# Fitting a minibinder to a PadR family regulator

The surface this binder covered lay mostly along one helix of the target, a PadR family transcriptional regulator from Caulobacter. It combined greasy side chains with a polar rim, next to the target's positively charged N-terminal tail. Every structure and outcome here is a computed best guess, and none was measured.

Target sequence: MASKRKPSAAAQTLLAAFLAGPANWRYGYDLTKETKVGAGTLYPLLDRWARQGLLESEWRAADAPGRPARHAYRLTSAGIVFARTWAISPAVVENLKPSMA

Starting binder, 92 residues: SIEEALKKLKKEVKKVIKEEGFDLEKYDILKYVVFYNEKTGSYVLVFIRKVGKGKYKAIIIEEKNPESLLKVLKTFLKVLKEEYEEEEEEEE

At the start, the binder's third strand and second helix covered the target's S77, A78, V81, F82 and T85, with that helix continuing toward the target's R48, W86 and R5. Each round applied one or two replacements to the best design so far and was judged against it.

## The binder's loops and third strand

Round 1's variant, Y27→E with E63→P, was a drop, predicted to bind worse. The binder's Y27, in a loop, had no lasting contact, while its E63, in strand 3, hydrogen-bonded to the target's S77. The variant could not be placed reliably. Proline cannot make that bond and suits strands poorly, but either replacement could have been responsible.

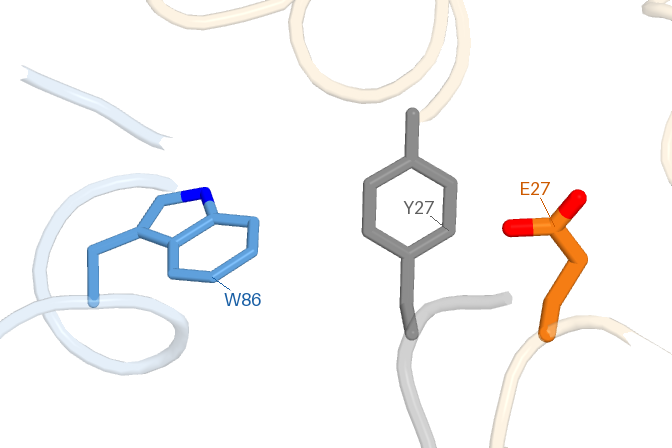
Y27→E near the target's W86, overlaid on the earlier pose, with the old side chain gray, the new one orange and target residues blue. In every panel, a dashed line is a polar contact in that particular model; only those that persist from model to model count as bonds in the text.

In round 2, the predicted effect of V33→I with A58→P was favorable. Neither new loop residue held on to the target, and the binder's position 58 lost a backbone hydrogen bond to the target's A91. The binder resettled, bringing its Y84 against the target's K4. Altered loop shape may have helped, though the contacts leave the cause open. Both replacements were carried forward.

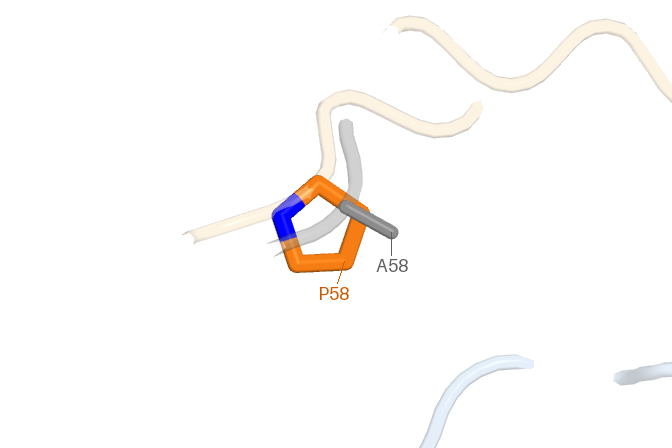
A58→P, with the old binder overlaid on the new pose and no target residue close enough to draw.

The takeaway from round 3, I60→Q with I61→G: predicted binding deteriorated sharply. In strand 3, the binder's I61 had rested on the target's V81 and its I60 had grazed it. No dependable pose emerged afterward. Trading two greasy, strand-favoring residues for glutamine and flexible glycine probably weakened both the contact and the sheet.

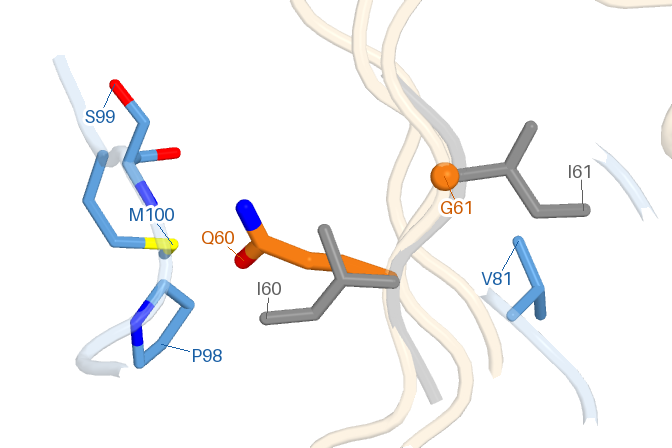
I60→Q and I61→G, overlaid on the earlier pose, with the target's V81, P98, S99 and M100.

## The end of helix 2 and the flanking loops

Round 4 modified the binder through Y84→I, and its predicted affinity held steady. The helix 2 tyrosine had leaned on the target's K4, whereas isoleucine, in an adjusted pose, only brushed the target's R5. The ring seemed dispensable.

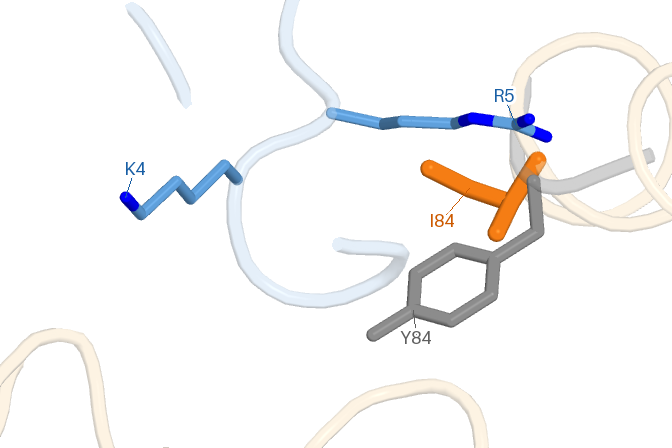
Y84→I beside the target's K4 and R5.

Round 5's variant, F35→Y with E87→I, seemingly had the same computed affinity as the best design so far. The binder's position 35, in strand 1, stayed out of contact. In helix 2, glutamate had skimmed the target's A2, while isoleucine lay against the target's R5. The binder's K57 also bonded to the backbone of the target's R84, all without net benefit.

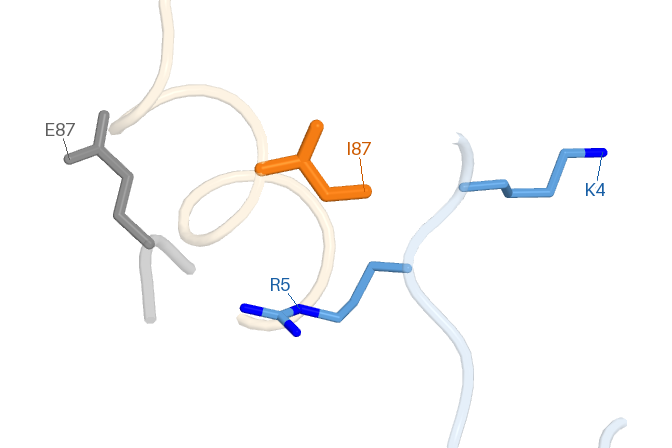
E87→I near the target's K4 and R5, with the old binder overlaid on the new pose.

With K57→R and Y84→I in round 6, modelled affinity matched the best design so far. The binder's loop residue 57 lost its hydrogen bond to the backbone of the target's T85, and its residue 84 moved from the target's K4 to R5 and K6. As the binder repositioned, its K26 met the target's R5 and its L80 met the target's W86. Gains and losses may have cancelled.

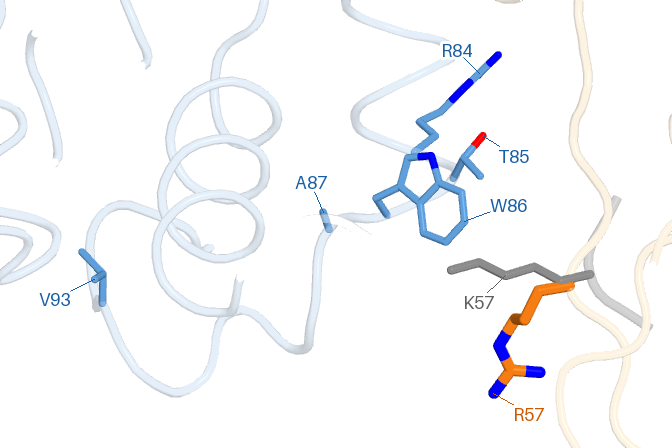
K57→R beside the target's R84, T85, W86 and A87.

Round 7's R49→F variant was predicted to bind worse and was dropped. The binder's loop arginine had lightly touched the target's T85 and W86. Phenylalanine kept neither contact, and the binder moved, its K57 bonding to the backbone of the target's R84. Such faint contacts hardly explain the loss, though this loop may prefer a flexible, polar side chain.

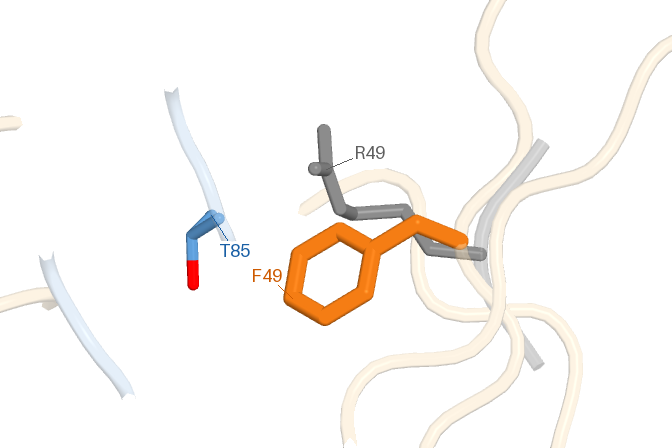
R49→F near the target's T85, with the old binder overlaid on the new pose.

## Around the target's main helix

In round 8, V44→I with I61→V had essentially no predicted effect on binding. The binder's position 44, in strand 2, remained off the interface. Despite a change of pose, valine at 61 still covered the target's V81, suggesting that a smaller branched side chain was enough.

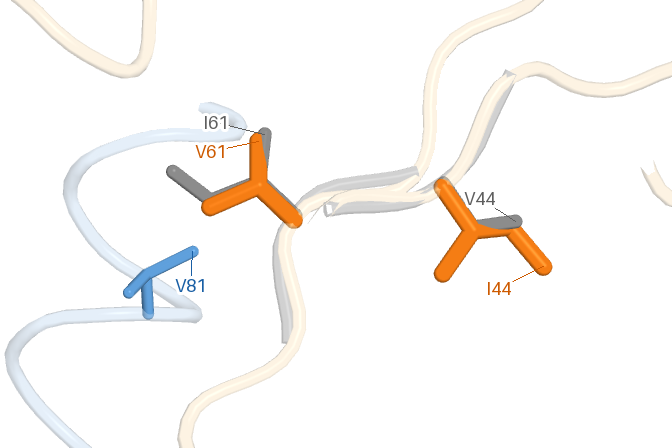
I61→V and V44→I with the target's V81, the old binder overlaid on the new pose.

The takeaway for V72→T in round 9: computed binding held steady. Like valine, threonine in helix 2 sat against the target's S77 and A78, and the binder's K57 found the backbone of the target's A87. The two side chains are similarly shaped, so fit may matter more here than greasiness.

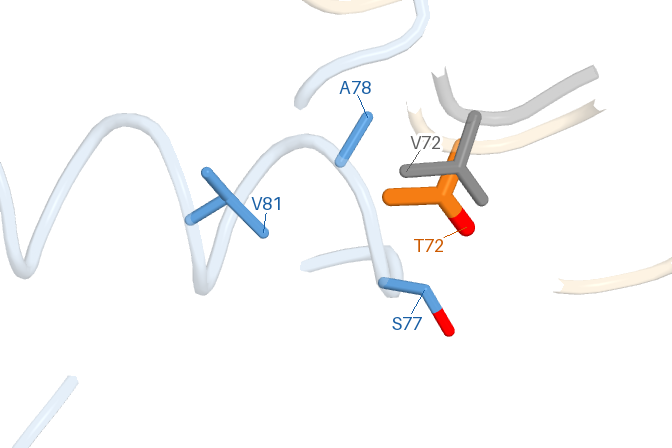
V72→T beside the target's S77, A78 and V81.

Round 10 introduced K57→L, and the binder's expected affinity stayed level. The loop lysine's hydrogen bond to the backbone of the target's T85 gave way, in a different pose, to glancing contact with the target's R84 and T85. As in round 6, that bond appeared expendable.

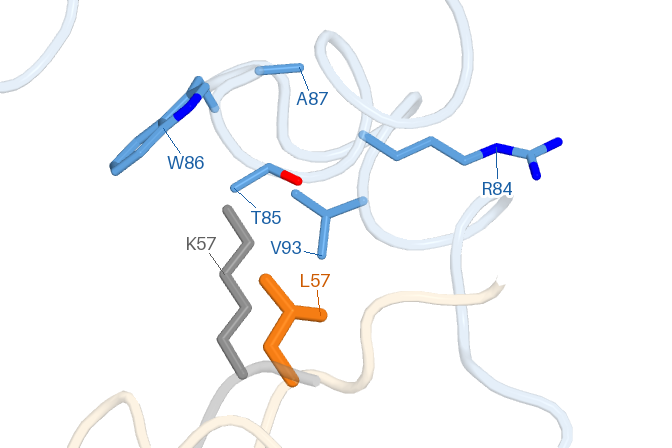
K57→L beside the target's R84, T85, W86 and A87.

## The face of helix 2

Round 11's variant, V46→T with E83→D, appeared unchanged in predicted affinity. The binder's position 46, in strand 2, engaged nothing on the target either way. The shorter acid at 83 traded a salt bridge with the target's R48 for a hydrogen bond to the target's Q52, apparently an even exchange.

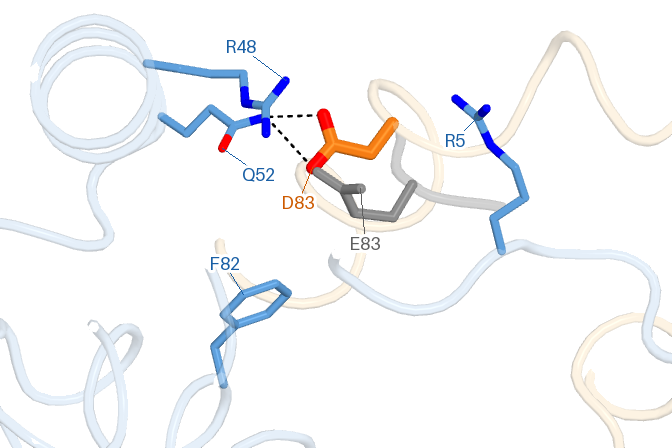
E83→D among the target's R5, R48, Q52 and F82.

With V79→Y in round 12, modelled affinity fell far below the best design so far. The binder's valine had nestled among the target's Q52, L54 and F82, and the variant had no trustworthy placement. Tyrosine was probably too bulky for that space.

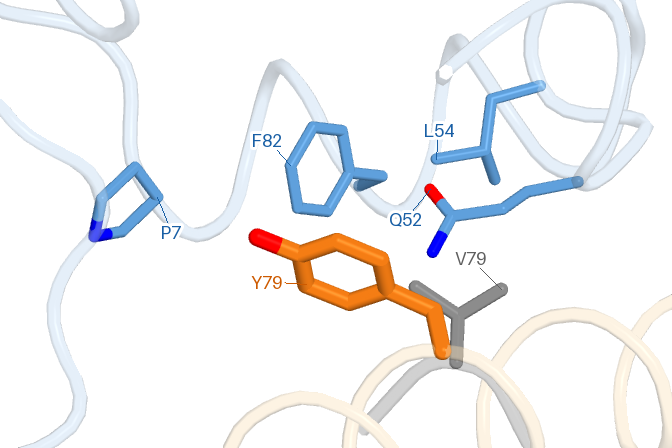
V79→Y among the target's P7, Q52, L54 and F82.

Round 13's variant, F76→A with E82→F, was a drop, predicted to bind far worse. The binder's F76 had pressed against the target's V81, and its E82 had hydrogen-bonded to the target's Q52. No convincing complex formed in the prediction. The pair removed a large hydrophobic contact and a polar partner together, so the blame cannot be divided.

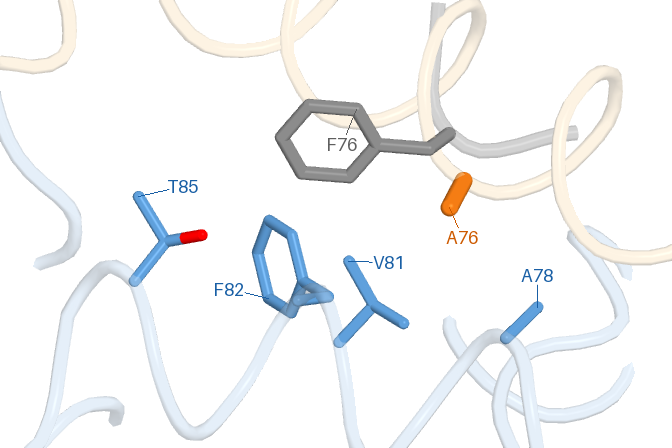
F76→A beside the target's A78, V81, F82 and T85.

In round 14, the computed effect of L80→M with E83→M was favorable. The binder's L80 had only grazed the target's W86, and its E83 had paired with the target's R48. Both methionines now lay against the target's F82 and W86, with the one at 83 also reaching the target's K6 and P7. The binder reseated, and its Y84 left the target's K4. Flexible, nonpolar side chains fitting around aromatic rings plausibly outweighed the lost salt bridge. Both were kept, though neither was tested alone.

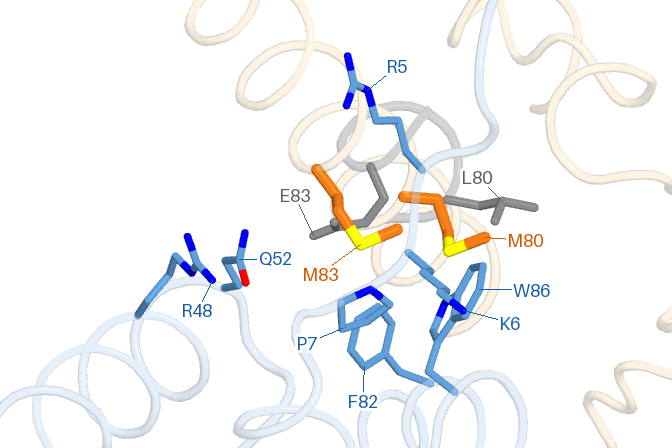
E83→M and L80→M with target residues including K6, P7, R48, F82 and W86.

The takeaway from round 15, E87→D with E88→M: predicted binding stayed about the same. The binder's E87 had lain along the target's R5 and formed a salt bridge with it, while the shorter aspartate hardly reached it in the new pose. The binder's position 88 had no stable contact before or after. That salt bridge seemed to contribute little.

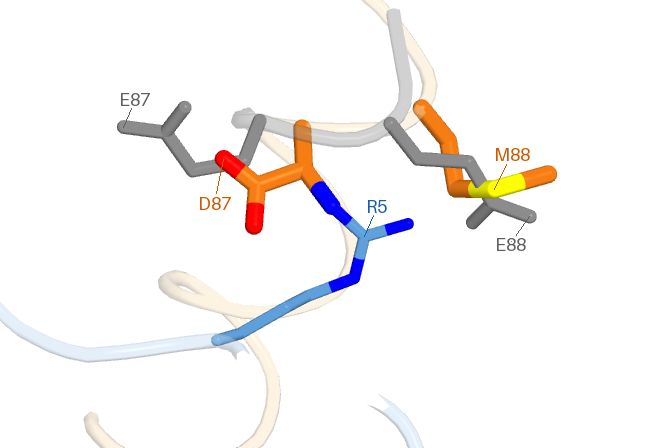
E87→D and E88→M near the target's R5.

## The loops and the helix tip

Round 16 altered the binder through I33→P, and its predicted affinity rose substantially. Neither residue at this loop position engaged the target. But the binder settled differently: its K26 made a hydrogen bond involving backbone with the target's R5, and its Y27 both lay against that arginine and bonded to its backbone. Proline restricts backbone shape, so it may have positioned the preceding loop to meet the target's tail. The replacement was carried forward.

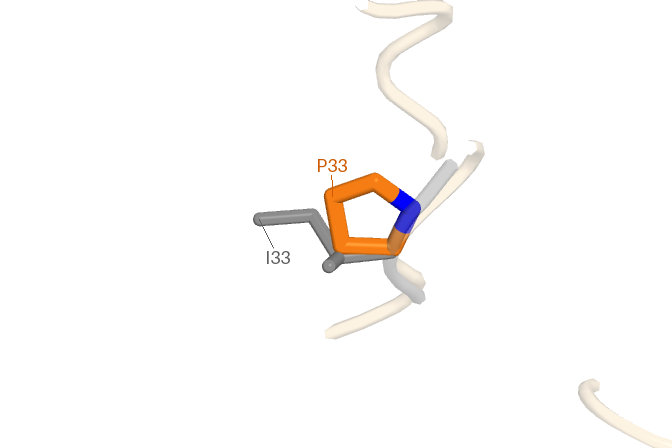
I33→P, with the old binder overlaid on the new pose and no target residue close enough to draw.

Round 17's E91→R variant seemingly equalled the best design so far in computed affinity. Neither side chain at this tip of helix 2 held a target contact, which may be why reversing the charge mattered so little.

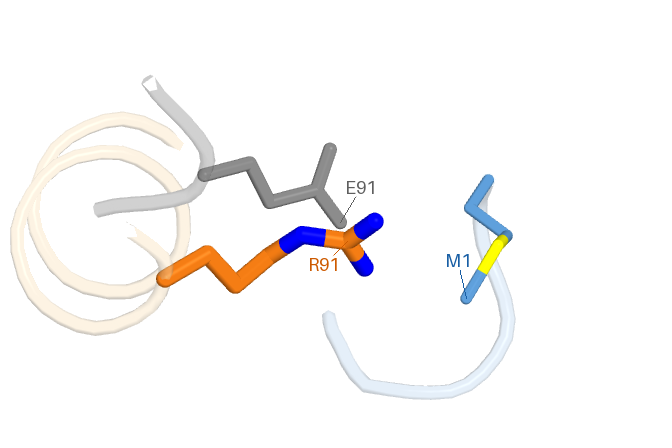
E91→R near the target's M1.

With Y56→H in round 18, expected affinity decreased relative to the best design so far. Neither loop residue had a persistent target contact, yet the binder's Y27 lost its hydrogen bond to the backbone of the target's R5. The tyrosine at 56 may have supported that arrangement indirectly.

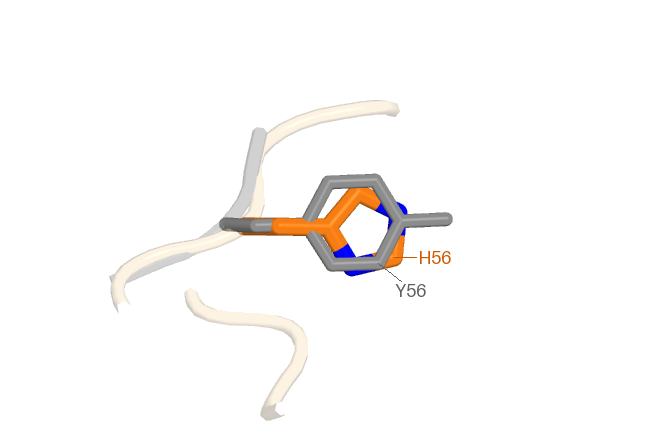
Y56→H, with the old binder overlaid on the new pose and no target residue close enough to draw.

## What this target wants

The best design overall came from round 16 and carried V33→P, A58→P, L80→M and E83→M. It was predicted to bind far better than the start, with a confidently modelled interface.

Final binder: SIEEALKKLKKEVKKVIKEEGFDLEKYDILKYPVFYNEKTGSYVLVFIRKVGKGKYKPIIIEEKNPESLLKVLKTFLKVMKEMYEEEEEEEE

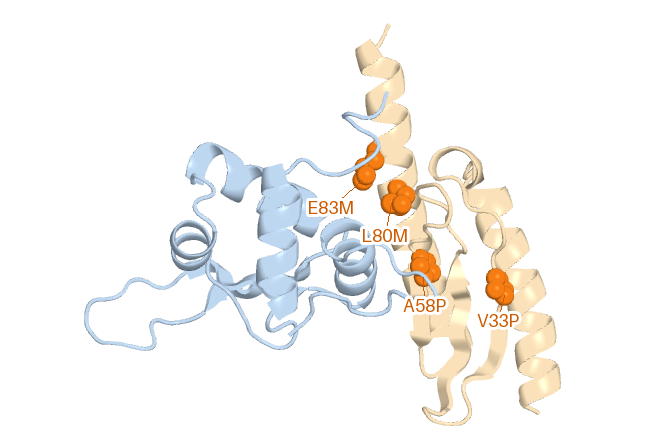
The final complex, with the target pale blue, the binder pale orange and side chains that differ from the start as orange spheres.

The predictions favor a nonpolar center. The binder's I59, I61 and F76 covered the target's T85, V81 and F82, with valine also tolerated at 61. Binder positions 72 and 79 suited compact, branched side chains: valine or threonine at 72, valine at 79. Methionines at binder positions 80 and 83 together suited the target's F82 and W86.

They also favor proline at binder position 33, with the binder's K26 and Y27 meeting the target's R5, and keeping the binder's R49 and Y56. At the rim, the binder's E82 bonded to the target's Q52, and its E86, E87 and E90 paired with the target's R48, R5 and K4. The changes tried at binder positions 57, 84, 87, 88 and 91 made little predicted difference.

The predictions argue against a bulky ring at binder position 79 and, on evidence from paired replacements, against glycine or proline in strand 3, or stripping away the binder's F76 and E82.